Side-chain replacements in a minibinder against a sugar epimerase

A strand tyrosine of the target, dTDP-4-dehydrorhamnose 3,5-epimerase from Chloroflexota, lies against the first helix of an 86-residue minibinder. All structures here are computed, and binding outcomes are inferred from them rather than measured.

Target: MNRSDSQAGVLRGLHYHHHQVDYWYVIQGSMRAGLADIRPESATYLAQQVIDINEDNRIGLFIPIGVAHGFFALTEVSLMYVVDNYYDGTDEHGVAWNDPQLNVNWGIENPIISKRDMGNPFLKDIPPENLGAVK

Starting binder: RVYLGKGEEPLHVFKDPESVAGFPELAEKARRLLELARELASTYLRIEAAPSPELVREFARVSAETVRALGEAGELPEKLWREANQ

This is the structural model for those sequences.
Amino acid sequence: MNRSDSQAGVLRGLHYHHHQVDYWYVIQGSMRAGLADIRPESATYLAQQVIDINEDNRIGLFIPIGVAHGFFALTEVSLMYVVDNYYDGTDEHGVAWNDPQLNVNWGIENPIISKRDMGNPFLKDIPPENLGAVK
Amino acid sequence: RVYLGKGEEPLHVFKDPESVAGFPELAEKARRLLELARELASTYLRIEAAPSPELVREFARVSAETVRALGEAGELPEKLWREANQ
Repeated sequence: MNRSDSQAGVLRGLHYHHHQVDYWYVIQGSMRAGLADIRPESATYLAQQVIDINEDNRIGLFIPIGVAHGFFALTEVSLMYVVDNYYDGTDEHGVAWNDPQLNVNWGIENPIISKRDMGNPFLKDIPPENLGAVK
Repeated sequence: RVYLGKGEEPLHVFKDPESVAGFPELAEKARRLLELARELASTYLRIEAAPSPELVREFARVSAETVRALGEAGELPEKLWREANQ
């Protein structure tokens, strides 16, 4: 089990994995999870959603393999994230948080974003064979 | 609350949680994960308030169980998505 602490206004993502599922739970504070299905063979390919998760609604979020995911800290937030028994450091991939094709409806202004996440490619620039598969 | 089965207009990847209300095994694993996550969060907050070796050991045990439960749940959605989307 891992913990992440973020200041209000921080955005992380979007990230995806080929061999890892993720589970998110907010210990304290509030965040907006952003999700986008970038699996080309999925029946919901290109679908996106935002979900507010906080200490009051106590939602647990299961994130399937290949689904792009990120969050925006609405307040200072402590996020617990659990990954399954499989870990591969080379299995960390990114797609732009503001990808115009995915068009995740973050509803935010001026997020604070890491240099790494600012460098994530747009979906159109990712070869389809490098995207997740529905297994 | 378990995200896997409820909410209007989730992604289809999360609509599979809504459609999985008819798939009891996935619903059960989702419920188990939420129970474990809530127990972890509660134990974490208790450690912050008054740390003890017993709470730290409990946290470690529940964390390991959560990782195992997540791995088991992770194997189901791909199969169920294929079936649900036919």

That tyrosine is Y25. Binder helix 1 covers it and the neighboring strand residues Y23 and I27, while helix 2 reaches target M1, F62 and V82. Each trial makes two replacements in the parent sequence, meaning the best design so far. Replaced residues always belong to the binder.

Trial 1. Consider Y3→F with L40→M, which are predicted to leave binding about the same. Loop position 3 trades a glancing contact with target Q49 for one with T44. In helix 1, methionine lies against target M1 and M80 as leucine does, suggesting that either greasy side chain serves. The parent sequence stands.

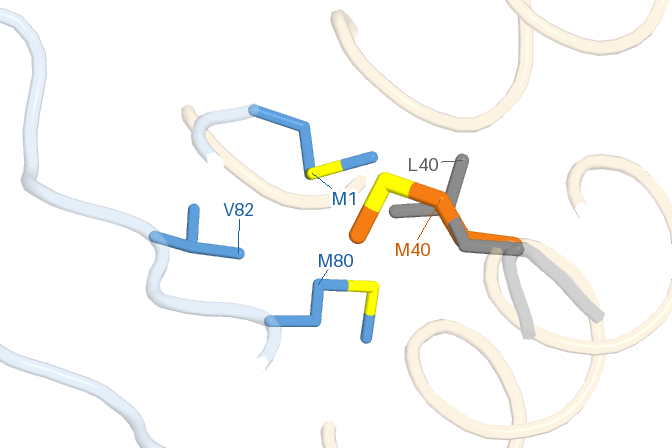
L40→M beside target M1, M80 and V82, with the old side chain gray, the new one orange and target residues blue. Dashes in these pictures mark polar contacts in a single prediction; the text follows the consensus of the predictions, so the two can differ.

Trial 2. Modeling suggests that, upon L4→P and F14→H, the binder loses affinity. Loop position 4 makes no lasting contact either way. Loop residue F14 rests on target F62, whereas histidine forms only a hydrogen bond between backbones, and binder W81 moves against the ring. Weaker nonpolar packing at 14 or a proline-stiffened loop may be responsible. Neither replacement is kept.

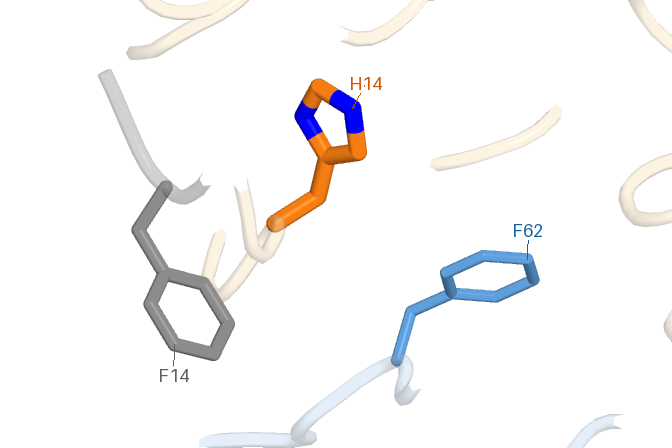
F14→H near target F62, with parent and variant superimposed.

Trial 3. Engineered into the parent sequence, L4→I and L45→E greatly loosen predicted binding. Position 4 remains out of contact. L45 in helix 1 covers target I27 and Q28, but the glutamate merely grazes K135 in a different binding arrangement. A charge is probably ill suited to lying against isoleucine, and the pair is dropped.

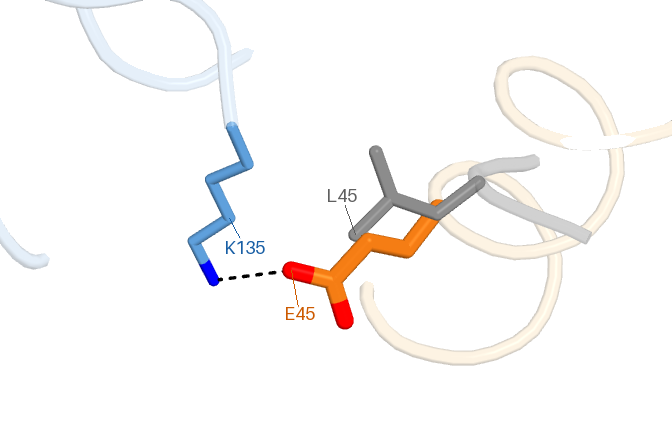
L45→E near target K135, with parent and variant superimposed.

Trial 4. With H12→D and E48→A, the modeled binder appears to hold the target more tightly. Loop position 12 has no persistent contact before or after, and alanine in helix 1 gives up the glutamate's light touch on target R3 and Q28. The contacts do not explain the gain. This variant becomes the parent sequence.

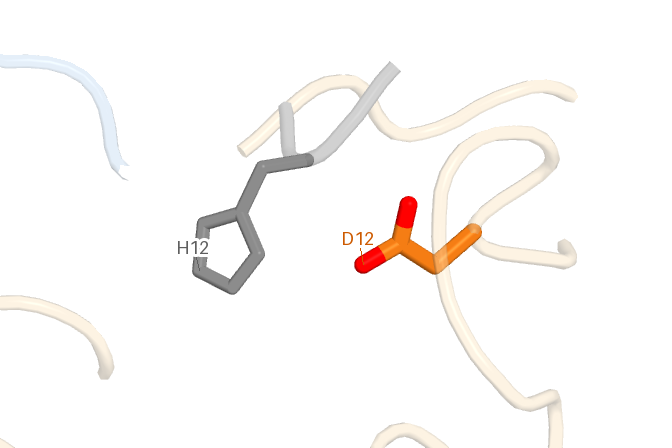
H12→D, with parent and variant superimposed and no target residue close enough to draw.

Trial 5. The binder with F14→H and A37→L is expected to bind less avidly than the parent sequence. Here neither residue at 14 engages the target steadily. A37 in helix 1 sits on target Y23 and Y25, and leucine additionally reaches M80 and V82. However, the binder shifts: L40 leaves target M1, and L70 leaves V21 and F62, although other residues move onto those two. Extra bulk may pry the helices out of place. The variant is set aside.

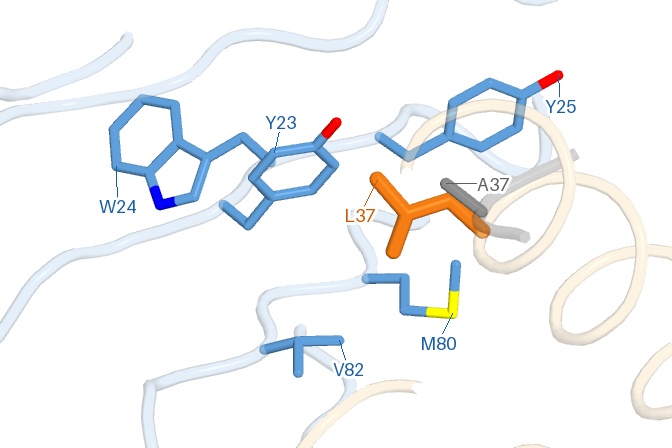
A37→L among target Y23, W24, Y25, M80 and V82.

Trial 6. The G5→E, L34→F variant's computed affinity is far lower than that of the parent sequence. Originally, loop residue G5 brushes target L61, and L34 in helix 1 rests on Y25. The variant has no reliable placement, so its contacts cannot be read. Leucine's shape may matter against the tyrosine, or the loop may need glycine's flexibility. Both original residues stay.

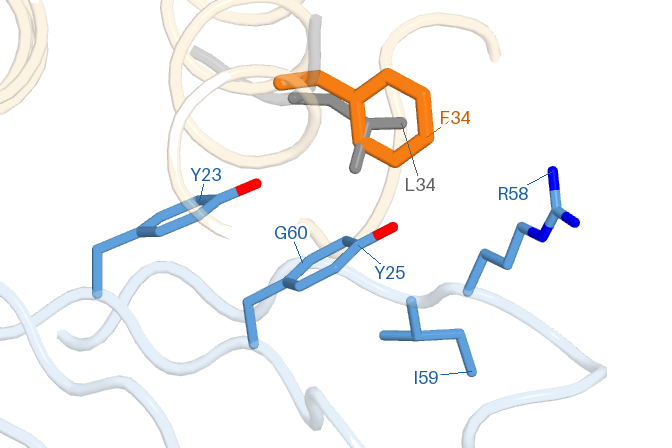
L34→F beside target Y23, Y25, R58, I59 and G60.

Trial 7. Consider E78→Q with W81→V, both in helix 2, which leave predicted binding roughly unchanged. Glutamine stays against target K135 and adds a hydrogen bond to its backbone. Valine loses the tryptophan's contact with target V134, while a shift brings binder K15 onto target I59. These changes may cancel, or may each matter little. The parent sequence is retained.

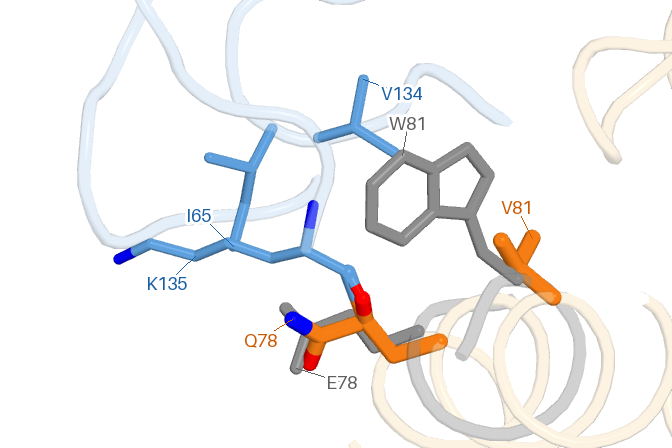
E78→Q and W81→V near target I65, V134 and K135.

Trial 8. Modeling suggests that, upon L34→K and A37→L, the binder loses much of its affinity. Both helix 1 positions normally meet target Y25, and A37 also meets Y23. No dependable complex emerges. Introducing charge and bulk over these rings plausibly spoils a close fit, though the two effects cannot be separated. Neither replacement goes forward.

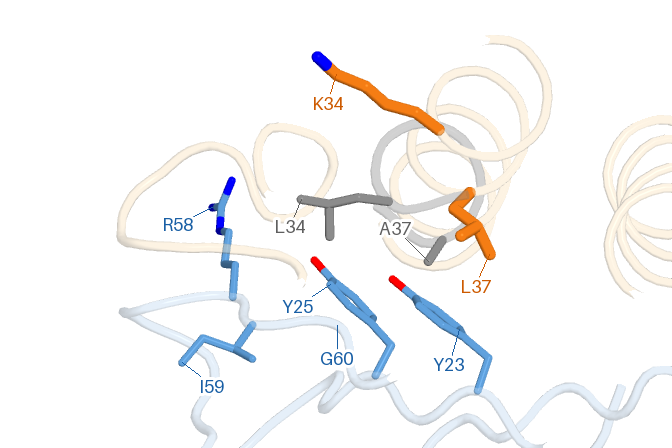
L34→K and A37→L beside target Y23, Y25, R58, I59 and G60.

Trial 9. Introduced into the parent sequence, Y44→F and S63→T loosen modeled binding. Phenylalanine in helix 1 still lies against target R3 and I27 but lacks the hydroxyl for tyrosine's hydrogen bond to R3. Threonine in helix 2, like serine, only skims target M1. The binder shifts, and its L70 leaves target V21. The missing hydrogen bond is a reasonable suspect, and the pair is discarded.

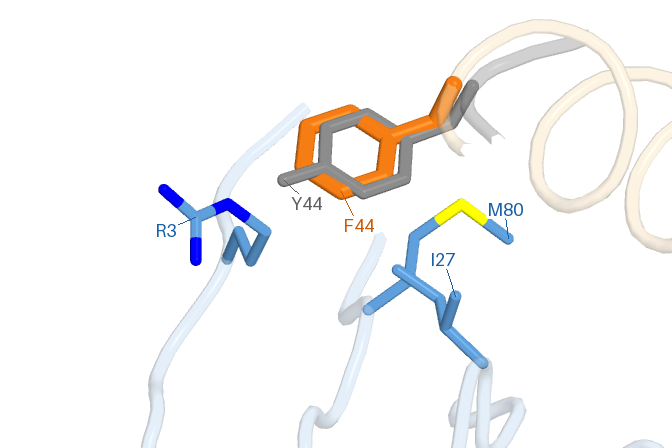
Y44→F beside target R3, I27 and M80.

Trial 10. With S63→N and P77→E in helix 2, the binder appears, in the model, to bind far less tightly. It docks differently: position 63 moves from target M1 to a hydrogen bond with Y23, and position 77 abandons F62 for faint contacts with R3 and M80. A carboxylate may be a poor neighbor for the F62 ring. The parent sequence is unchanged.

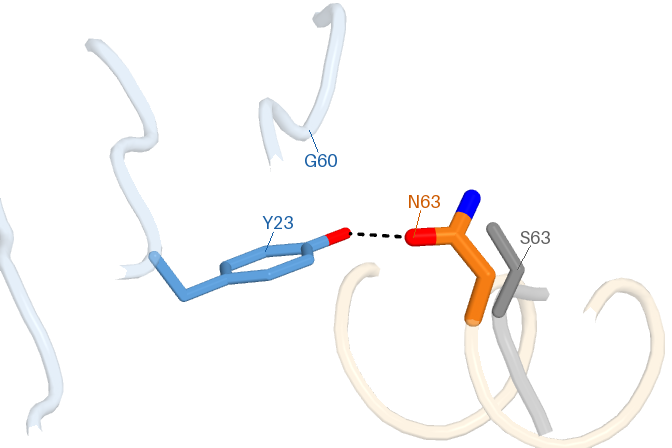
S63→N near target Y23 and G60, with parent and variant superimposed.

Trial 11. The binder with L4→M and S63→Y is expected to bind about as avidly as the parent sequence. L4 now rests on target L35 and L61, whereas methionine only brushes T44. Tyrosine lies more fully against target M1 than serine does, and binder Y44 replaces L40 on that methionine. Position 63 evidently has room for a ring, but the variant is not adopted.

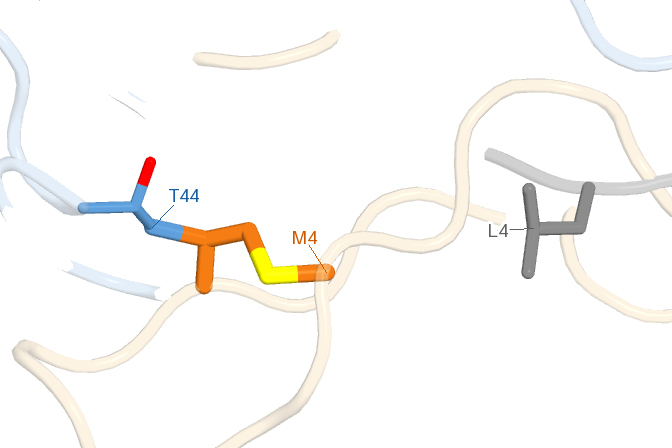
L4→M near target T44, with parent and variant superimposed.

Trial 12. The K15→E, L34→M variant's predicted affinity is far lower, and its position on the target is uncertain. In the parent sequence, loop residue K15 has no stable contact, while L34 meets target Y25. Phenylalanine, lysine and methionine at 34 all accompany large losses, suggesting that leucine's branched shape matters beyond simple hydrophobicity, although none is tested alone. The pair is rejected.

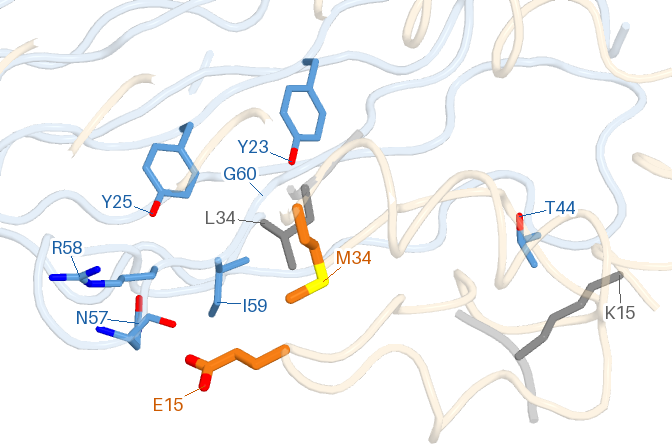
K15→E and L34→M near target Y23, Y25, T44 and N57 through G60.

Trial 13. Consider F14→K with Y44→F, which greatly worsen predicted binding and yield no trustworthy complex. F14 has no regular target partner in this parent sequence, but Y44 again loses the hydroxyl that bonds to target R3. The loss exceeds that in trial 9, so a charge at 14 may add its own penalty. Neither replacement is kept.

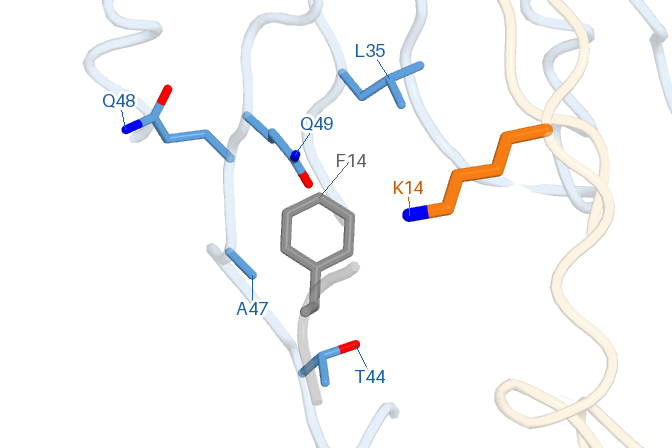
F14→K placed on the parent's complex, near target L35, T44, A47, Q48 and Q49.

Trial 14. Modeling suggests that, upon L4→P and S63→N, the binder loses affinity. Proline gives up target L35 and L61 and just reaches Y45, while asparagine lies against target M1 and hydrogen-bonds to its backbone in a shifted complex. Since methionine at 4 sheds the same contacts without a net loss, proline's backbone constraint may be the cost, or asparagine may contribute. The parent sequence stands.

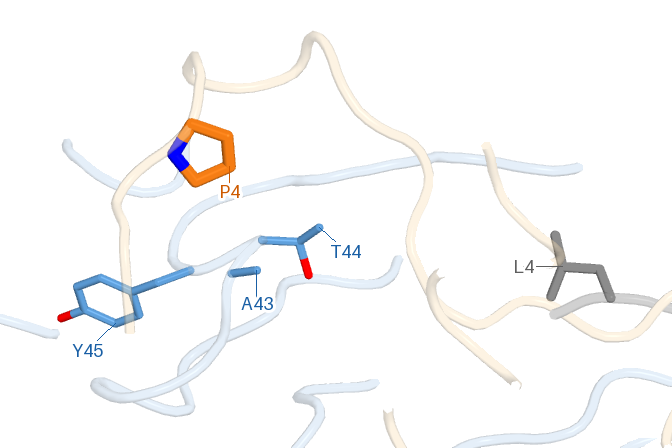
L4→P near target A43, T44 and Y45, with parent and variant superimposed.

Trial 15. Built into the parent sequence, F14→L and E78→R roughly preserve computed binding. The binder shifts, and leucine settles on target F62. Arginine stays against target K135 and hydrogen-bonds to its backbone, as glutamine does in trial 7. Position 14 seems to accept another nonpolar residue, and charge at 78 seems unimportant. The variant is not carried forward.

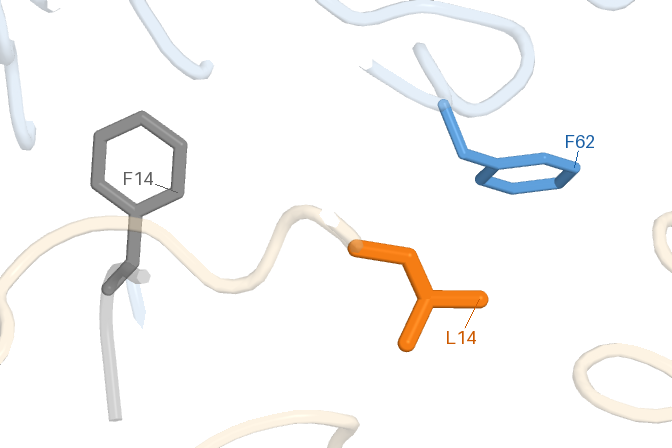
F14→L near target F62, with parent and variant superimposed.

Trial 16. With E9→D and P77→S, the modeled binder appears to bind more tightly. Loop position 9 stays clear of the target, and serine keeps proline's contact with F62. As the binder shifts, its W81 meets target R39 and S42, and its N85 hydrogen-bonds to the backbone of target A43. Removing proline may let helix 2 settle against this loop, though D9 could also contribute. This variant becomes the parent sequence.

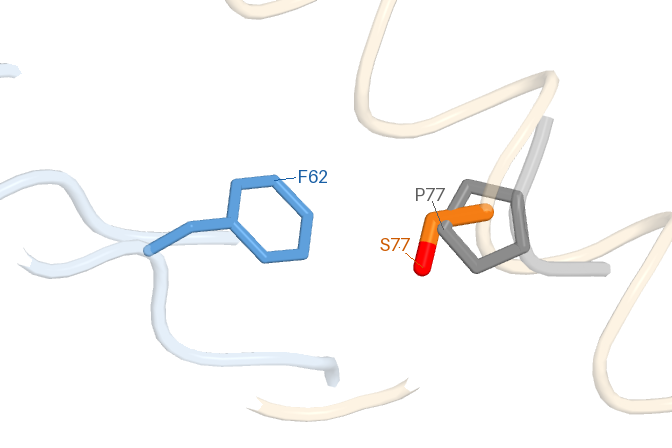
P77→S beside target F62.

Trial 17. The binder with L4→V and L40→Y is expected to bind about as avidly as the parent sequence. Valine forfeits leucine's current contacts with target L35, D37 and A47. Tyrosine keeps target M1 and M80 and adds I27, while binder F59 leaves M1 and binder S63 loses its hydrogen bond there. Position 40 apparently accommodates a ring without net benefit, so the parent sequence remains.

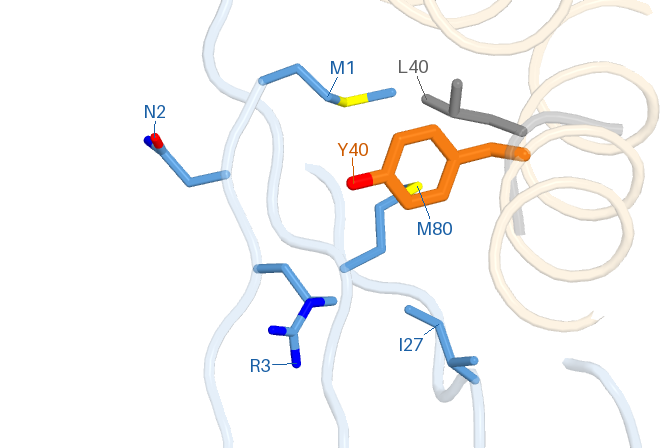
L40→Y among target M1, N2, R3, I27 and M80.

Trial 18. The A41→Q, E78→D variant's predicted affinity is lower. A41 in helix 1 sits on target Y25, but glutamine meets V21 in a different docking arrangement. Position 78 exchanges a slight contact with target I65 for a salt bridge to R3. Glutamine may be too large to fit over Y25, and the new ion pair does not rescue the variant, which is dropped.

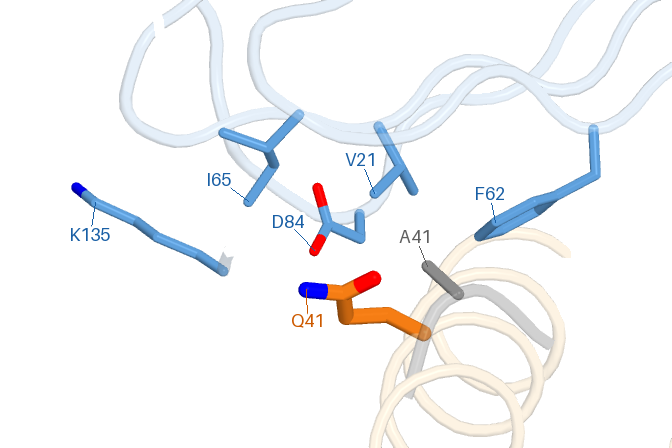
A41→Q near target V21, F62, I65, D84 and K135, with parent and variant superimposed.

The best design comes from trial 16 and carries E9→D, H12→D, E48→A and P77→S. It is predicted to bind far better than the starting binder, with a confidently modeled interface.

Final binder: RVYLGKGEDPLDVFKDPESVAGFPELAEKARRLLELARELASTYLRIAAAPSPELVREFARVSAETVRALGEAGELSEKLWREANQ

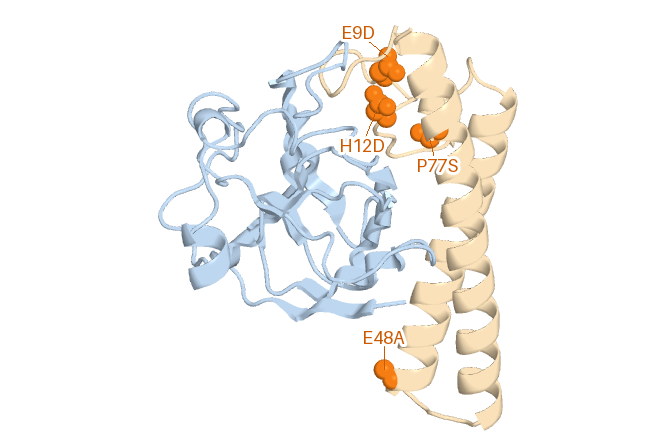
The final complex, with the target pale blue, the binder pale orange and side chains that differ from the start as orange spheres.

Because replacements come in pairs, preferences at single positions remain inferences. The predictions favor a close nonpolar fit over target Y23 and Y25, with leucine at binder position 34 and alanines at 37 and 41. They favor Y44 for its hydrogen bond to target R3, and L45 against target I27. Binder L33, R38, T66 and L70 also carry the interface but go untested.

Near target M1 and M80, binder position 40 accepts leucine, methionine or tyrosine. Near target F62, the models favor a nonpolar residue at 14 and serine at 77, with W81 and N85 reaching the adjoining target loop. They disfavor proline at 4, histidine or lysine at 14, asparagine at 63, glutamate at 45 or 77, and added bulk or charge over target Y25.